The surface at stake here belongs to an HAD-IIA family hydrolase from Pseudomonadota. It combines helix faces, loops and a little strand, and it mixes nonpolar side chains with acidic and basic ones and with exposed backbone. The binder is a nanobody, which covers this patch with its three CDR loops and some framework. All structures and outcomes below are computed, and no experiment has checked them.

Target sequence: MPHFDFFIDIDGVLYDGNLPIEGGPETIRFIRSIGGRILLVTNTTRMSVRRVEEQLASFGYDIPGEEIFSVSQATLDYVTRHYGKARCFLITDDSVEDMFRQAGHTVIQDASPRDVDVVVIGVSKWPDFGQLDAAWHLIEGGAEAIAMHRDPTFPDGGIMRLGLGGIVAALESVTDIPITTIGKPNAGFFQLALAKSGFDPEHTIMVGDSLEADIRGARSVGLKTLFVRSGTNANAPTPVDSDWELPSIGALPKWYRETFQS
Starting nanobody, the first parent sequence: EVQLVESGGGLVQTGGSLRLSCTASGSTFSELRLGWYRQVPGTQYELVAGINYRGHPFYEDSVKGRFTISRDNAKNTLYLQMNSLKPEDTGMYYCAGIEPYEIFLSWGQGTQVTVSS

Folding the sequences together gives this model.
């Protein structure tokens, strides 16, 4: 059988809210049993890597934190590569602020901030008006505007909620200055994931539930793609523009054996 | 891929000044994020000063107030004005840049700056 390594989305692939996807843990064990390496890749800003790791463990997954590549880590990597040590105004949760400080960046917490290199937007909750107003003025003053992603909505316990894309749109309504987006489907996100993992793009399969974020994004950097109908685009009409598709990640072991067994 | 060529290094006395230049080709200069890095032999590269695509400068603390980075998009040129030079500023200085959505810096060949006491 050919060797493949796997990028795997989390939400809608391994679990959906508080419900694990059936067969997920068995599939992870299968991938490891055939010598495949795994990197989980996620746009979520709602939970720290530690909390994601804990939630995965509660569902029976054995995936350590170093096999998780979040958009928060991708954003930190971007800022570090582009600025070295930057003065940052963060509209993020506390765990992201701690990550930036540990990497040697200065996190600005002043009510009226000045002398900022970057503004980073990745909140898990809607920021107050004062934070958005400060961000706007810093961006107009020359700081680079960076959003972890721009998804307009996210699911939360069966209810769709306003997502980070709404915050980005609010800022875009008052400025023509471009806002750099880090997360999927941007090629830079997948390039950072490849750099972190050392995976060969020609022998890497992206497993995802979003045709735009996961599938189109991964194809843009030369990855193979496996679409699953367990999440966001479950009802997409056939055909889909993916190398393979499955009803869920639980079907992967049988599919792999049937496809690559000679 | 962007091509970068530095000039302006040399030997200078403590308290003196130098102006480094870096010309770029092979990319749209106005879209680049650019910087000057330095290395003392046996050490890692450190960012000395950078400038984003909008002309926003940023500096390492030890050079703030003494060094000024600037860009001239019409001439495809990045500058570093280095004033009040100190012996600890001695090193190989590299121009570096990154295109939009790239993750690796493109580097020049470097220019030597030596500050004598």
């Amino acid at each position: 059988m050919p060797h493949f390594d796997f990028f795997i989305d989390i939400d809608g692939v391994l679990y959906d809210g508080n419900l694990p996807i059936e067969g997920g843990p068995e599939t992870i064990r299968f991938i490891r049993s055939i010598g495949g390496r795994i990197l989980l890749v996620t746009n979520t800003t709602r939970m720290s890597v530690r909390r994601v790791e804990e939630q995965l463990a509660s569902f029976g997954y054995d995936i350590p934190g170093e096999e998780i590549f979040s958009v928060s880590q991708a954003t930190l990597d971007y800022v570090t590569r582009h600025y070295g040590k930057a003065r940052c105004f963060l509209i993020t949760d506390d765990s992201v602020e701690d990550m930036f400080r540990q990497a040697g960046h200065t996190v600005i917490q002043d009510a009226s901030p000045r002398d900022v290199d970057v503004v980073v937007i990745g909140v898990s909750k809607w920021p107050d008006f004062g934070q958005l107003d400060a961000a706007w003025h810093l961006i107009e003053g020359g700081a680079e505007a960076i959003a972890m992603h721009r998804d307009p909505t996210f699911p939360d316990g069966g209810i769709m909620r306003l997502g980070l894309g709404g915050i980005v749109a609010a800022l875009e309504s008052v400025t023509d200055i471009p806002i750099t987006t880090i997360g999927k489907p941007n090629a830079g996100f997948f390039q950072l994931a490849l750099a972190k993992s050392g995976f060969d793009p020609e022998h890497t399969i992206m497993v995802g539930d979003s045709l735009e974020a996961d599938i189109r994004g991964a194809r843009s950097v030369g990855l193979k793609t496996l679409f699953v109908r367990s999440g966001t685009n479950a009802n997409a009409p056939t055909p889909v523009d993916s190398d393979w598709e499955l009803p869920s990640i639980g079907a992967l072991p049988k599919w792999y054996r049937e496809t690559f067994q000679s | 891929e962007v091509q970068l060529v530095e000039s302006g290094g040399g030997l200078v006395q403590t308290g003196g000044s130098l102006r480094l230049s870096c010309t770029a080709s092979g990319s749209t200069f106005s879209e680049l994020r650019l910087g000057w890095y330095r290395q003392v032999p046996g050490t890692q590269y450190e960012l000395v000063a950078g400038i984003n695509y909008r002309g926003h400068p940023f500096y390492e603390d030890s050079v703030k107030g003494r060094f000024t980075i600037s860009r001239d998009n019409a001439k495809n040129t990045l500058y570093l004005q280095m004033n009040s030079l100190k012996p600890e500023d001695t090193g190989m200085y590299y121009c570096a840049g990154i295109e939009p959505y790239e993750i690796f810096l493109s580097w020049g060949q470097g220019t030597q700056v030596t500050v004598s006491s």

Residues are numbered along each chain as shown. In the starting model, binder R33 (CDR1) pairs with the target's E144 and hydrogen-bonds to Y78. CDR2 reaches the target's loops through N52, R54 and H56, while F58 and framework L47 rest on Y83. In CDR3, I98 lies on H82, and I103 sits against Q191 and L192. Each mutant is compared with the current parent sequence, so pause after the edits and guess.

## P57A

P57 sits in CDR2, where it only grazes the target's D117. The edit trims it to a small alanine.

The mutant ranks about level with the parent sequence, which stays in place. A57 has no lasting contact with the target. Little was touched before, so there was probably little to lose.

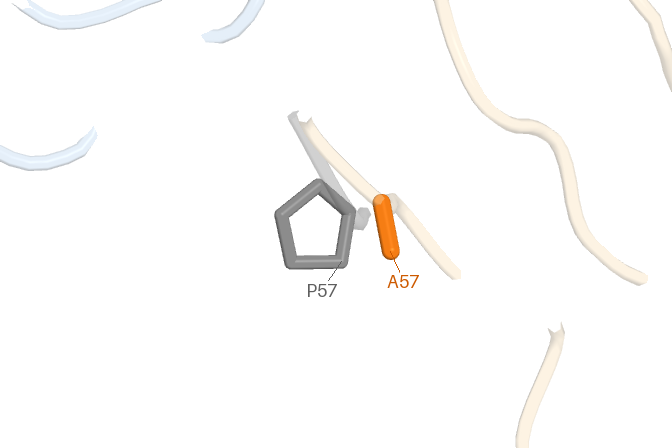
Close-up of P57A, with the old side chain gray, the new one orange and target residues blue in these views; none is near enough to be drawn here. In every panel, a dashed line is a polar contact in that particular model; the text follows the consensus of the predictions, so the two can differ.

## R33E + Y53F + P57K

R33 makes the salt bridge to the target's E144, hydrogen-bonds to Y78 and packs against H82. In CDR2, Y53 lightly meets E144, I177 and P178, and P57 grazes D117.

This mutant is predicted to weaken binding, and the parent sequence stays. The model gives no reliable placement, so new contacts cannot be read. R33E puts a negative charge where a positive one faced E144, a likely source of repulsion, though the three edits are not separated.

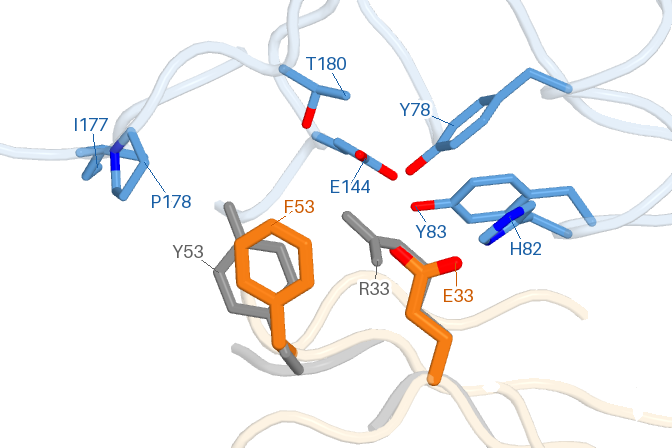
Close-up of R33E and Y53F, laid onto the earlier pose, near target residues Y78, H82, Y83, E144 and I177.

## R54S

R54, in CDR2, hydrogen-bonds to the backbone of the target's I139 and packs on I177. The edit swaps this long, charged side chain for a short polar one.

Ranked against its parent, the mutant is a poorer predicted binder and is set aside. Its pose is too uncertain to list contacts. Serine is probably too short to replace what arginine reached.

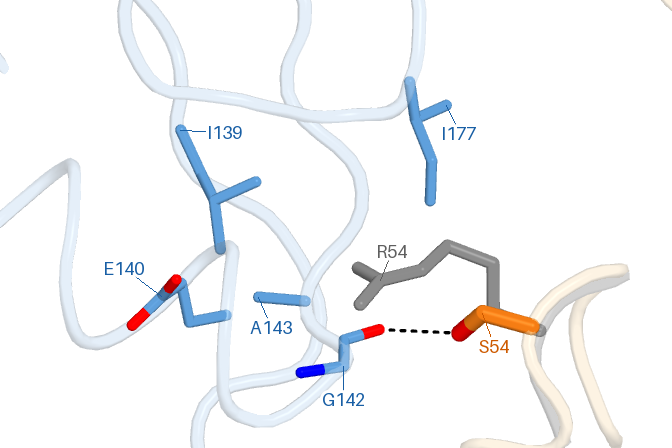
Close-up of R54S near target residues I139, E140, G142, A143 and I177.

## N52Y + H56L + F104L

N52 packs on the target's Y83 and hydrogen-bonds to the backbone of G142. H56, also in CDR2, bonds to D117 and to the backbone of V116. F104, in CDR3, lightly meets R81 and A195.

The modelled interaction gets weaker, and the parent sequence is kept. No trustworthy interface emerges. Leucine cannot hydrogen-bond through its side chain, so H56L probably gives up the link to D117; the share of each edit remains unknown.

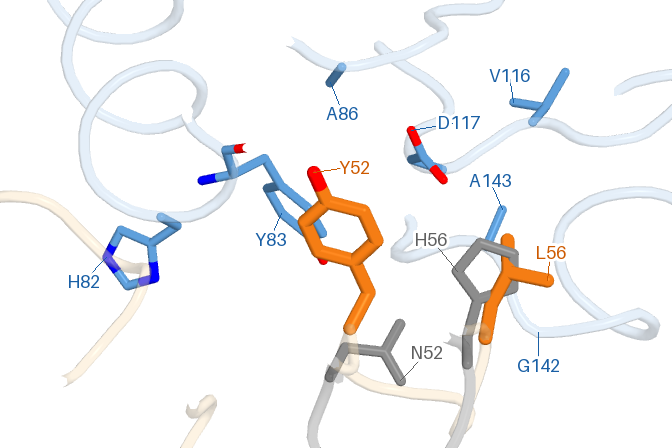
Close-up of N52Y and H56L, laid onto the earlier pose, near target residues Y83, V116, D117, G142 and A143.

## R54T + F58Y + L105F

R54 again holds the backbone of I139 and packs on I177. F58 (CDR2) packs on the target's Y83, while L105 (CDR3) has no steady contact.

The mutant ranks worse, so nothing is carried forward. The model does not settle on a dependable arrangement. Threonine, like serine, is much shorter than arginine, which may contribute, but the other two edits could matter as well.

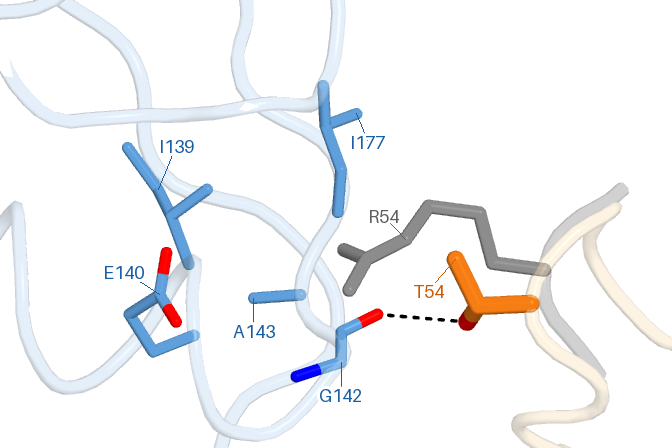
Close-up of R54T near target residues I139, E140, G142, A143 and I177.

## E99L

E99 lies in CDR3 and has no steady contact with the target. The edit exchanges its negative charge for a nonpolar side chain.

This mutant is predicted to strengthen binding, and it becomes the parent sequence. L99 makes only a faint contact with the target's H82, too little to explain the gain.

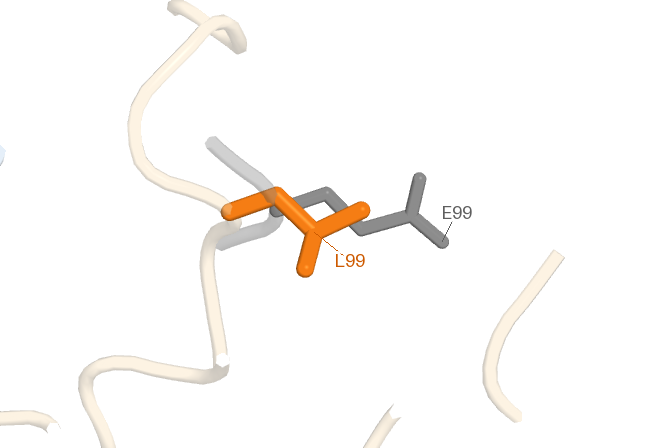
Close-up of E99L, with no target residue near enough to be drawn.

## I103F

I103, in CDR3, packs on the target's R81, Q191 and L192, and its backbone hydrogen-bonds to R81. The edit brings in a larger, aromatic side chain.

As a predicted binder the mutant is poorer, and the parent sequence with L99 remains. F103 now packs on Y78, I182, G188 and L192, but the backbone bond to R81 is gone. Contacts are both won and lost, and they do not explain the ranking.

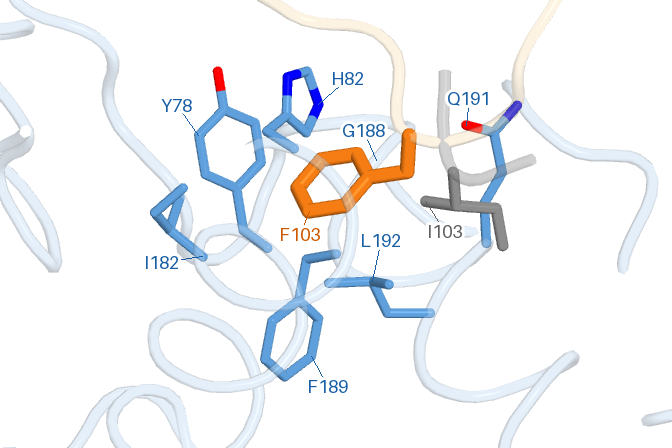
Close-up of I103F near target residues Y78, H82, I182, G188, Q191 and L192.

## P100T + Y101F + L105S

All three positions are in CDR3. P100 brushes the target's Y78 and H82, Y101 brushes G188 and Q191, and L105 has no steady contact.

Predicted binding weakens, and the parent sequence stays. With no reliable pose, the contacts offer no explanation and the edits cannot be told apart.

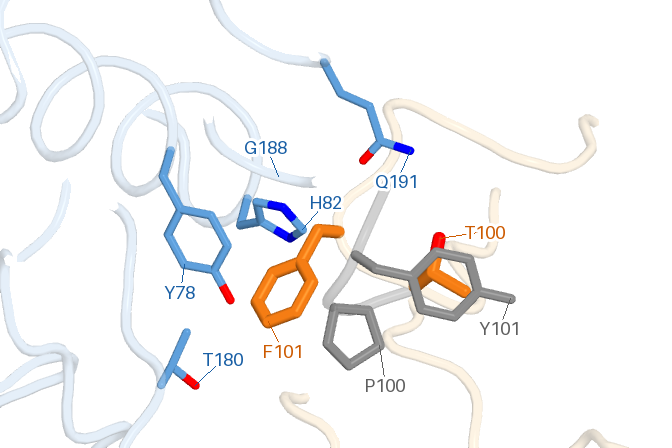
Close-up of P100T and Y101F near target residues Y78, H82, T180, G188 and Q191.

## R54Y + I98L + I103F

R54 bonds to the backbone of the target's I139 and A143 and packs on G142 and I177. I98 packs on H82. I103 packs on R81, Q191 and L192, with its backbone bonded to R81.

The mutant ranks far worse and is dropped. Its placement is unreliable, so there is no contact-based account, and the loss cannot be assigned to one edit.

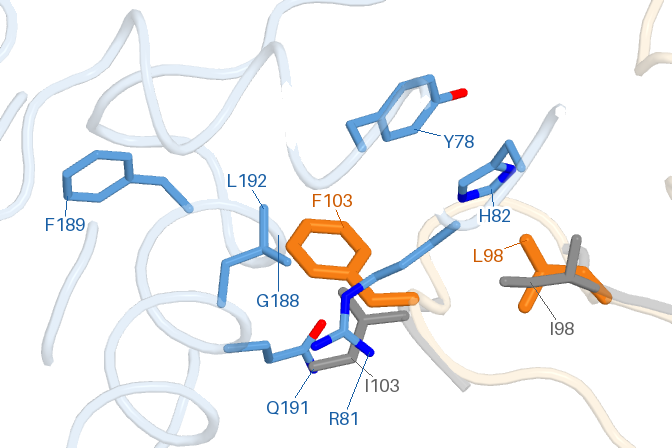
Close-up of I98L and I103F, laid onto the earlier pose, near target residues Y78, R81, H82, Q191 and L192.

## I98A + I103F + F104L

I98 packs on H82, and I103 has the R81, Q191 and L192 contacts just described. Neighboring F104 only grazes R81. The edits shrink the first side chain, enlarge the second and make the third nonaromatic.

The modelled interaction gets much stronger, and this mutant becomes the parent sequence. F103 packs on Y78, I182, G188, F189 and L192, and its backbone bonds to H82. L104 packs on R81 and Q191, while A98 just grazes H82. Nonpolar F103 probably suits its largely nonpolar neighbors, but I103F alone ranked worse, so the credit belongs to the combination.

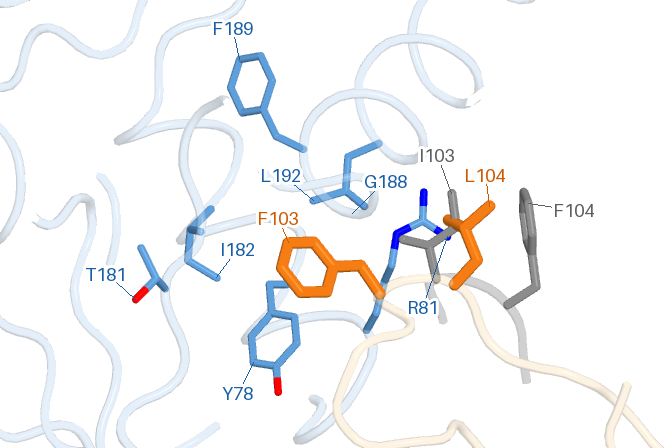
Close-up of I103F and F104L near target residues Y78, R81, I182, G188, F189 and L192.

## R54L + F103D

R54 bonds to the backbone of I139 and packs on I177. F103 now fills the nonpolar contact region around Y78, I182, F189 and L192.

Predicted binding is far weaker, and the parent sequence stays. The binder also shifts to a different pose: D103 forms a salt bridge with the target's R46, and L54 packs on G158. An acidic side chain probably suits the old nonpolar surroundings poorly, though R54L may contribute.

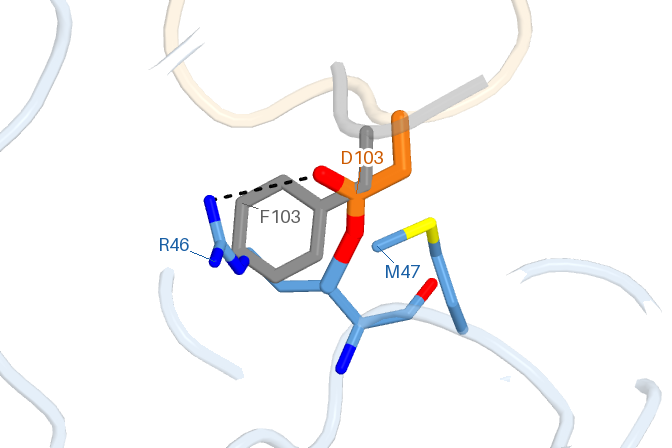
Close-up of F103D, with the earlier binder laid onto the new pose, near target residues R46 and M47.

## F103H

The same F103 is edited alone, with its contacts to Y78, I182, G188, F189 and L192 at stake. Histidine keeps a ring but is more polar.

The mutant ranks far worse, and F103 is retained. No dependable pose is available. The added polarity is a likely handicap here, which suggests that a ring alone is not enough.

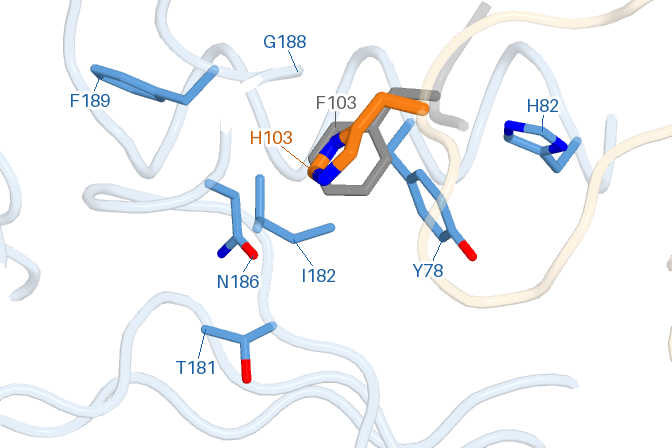
Close-up of F103H near target residues Y78, H82, I182, G188 and F189.

## F103K + L104D

F103 holds its nonpolar contacts, and L104 packs on the target's R81 and Q191. The edits place a positive and a negative charge side by side in CDR3.

This is a much poorer predicted binder, and the parent sequence stays. The model finds no reliable placement. Lysine's charge is probably unwelcome among nonpolar neighbors, but L104D prevents a clean assignment.

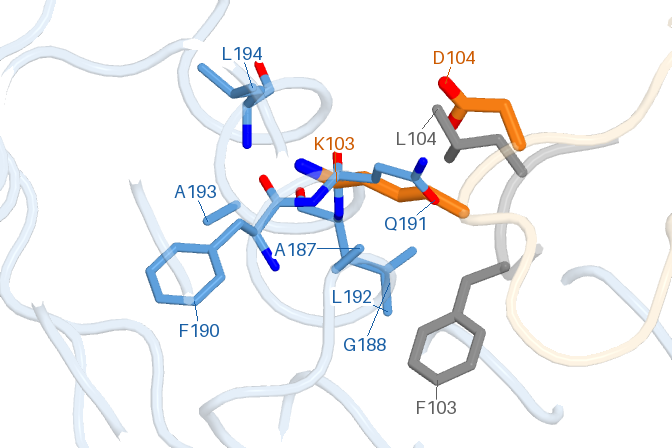
Close-up of F103K and L104D, laid onto the earlier pose, near target residues G188, F190, Q191 and L192.

## Y53F + R54Q

Both positions are in CDR2. Y53 packs on the target's E144 and hydrogen-bonds to the backbone of P178. R54 bonds to the backbone of I139 and packs on I177.

The mutant is predicted to strengthen binding and becomes the parent sequence. F53 keeps the packing on E144 but loses the bond to P178. Q54 bonds to the backbone of I139, G142 and A143 and packs on G142 and I177. A fairly long, polar side chain probably suits this exposed backbone, although the two edits were not tested apart.

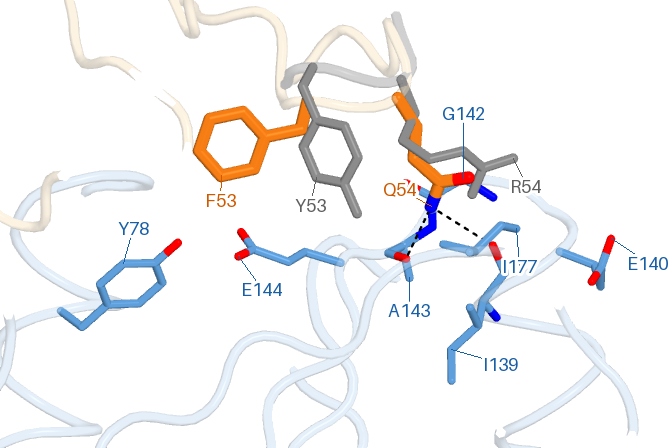
Close-up of Y53F and R54Q near target residues I139, G142, A143, E144 and I177.

## What this target wants from a binder

The overall best is this last mutant, predicted to be far better than the starting nanobody. It carries Y53F, R54Q, I98A, E99L, I103F and F104L.

Final nanobody: EVQLVESGGGLVQTGGSLRLSCTASGSTFSELRLGWYRQVPGTQYELVAGINFQGHPFYEDSVKGRFTISRDNAKNTLYLQMNSLKPEDTGMYYCAGALPYEFLLSWGQGTQVTVSS

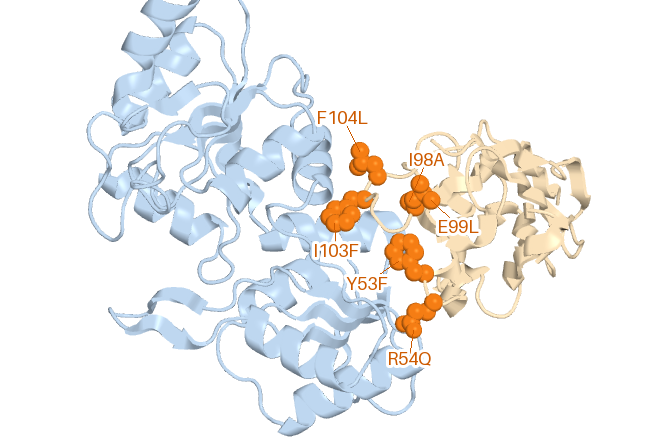
The whole complex, with the target pale blue, the binder pale orange and the side chains that differ from the start shown as orange spheres.

The predictions favor a large, nonpolar aromatic at 103, set among the target's Y78, I182, F189 and L192, but only in the right company: phenylalanine helped alongside A98 and L104, not alone. Histidine there ranked far worse, as did the mutants carrying aspartate or lysine.

At 54, they favor a side chain with both reach and polarity for the backbone of I139, G142 and A143. Serine alone ranked worse, and threonine, tyrosine and leucine appeared only in losing combinations.

At 33, a positive charge facing E144 looks worth keeping, and an acid looks risky. N52, H56 and F58 also carry contacts, and the edits tried there came only in groups that ranked worse. At 99, leucine is favored over glutamate for reasons the contacts do not show. Position 57 tolerates alanine.

The broad lesson is to match nonpolar with nonpolar, oppose charges and offer polar groups to exposed backbone, then judge neighboring edits together.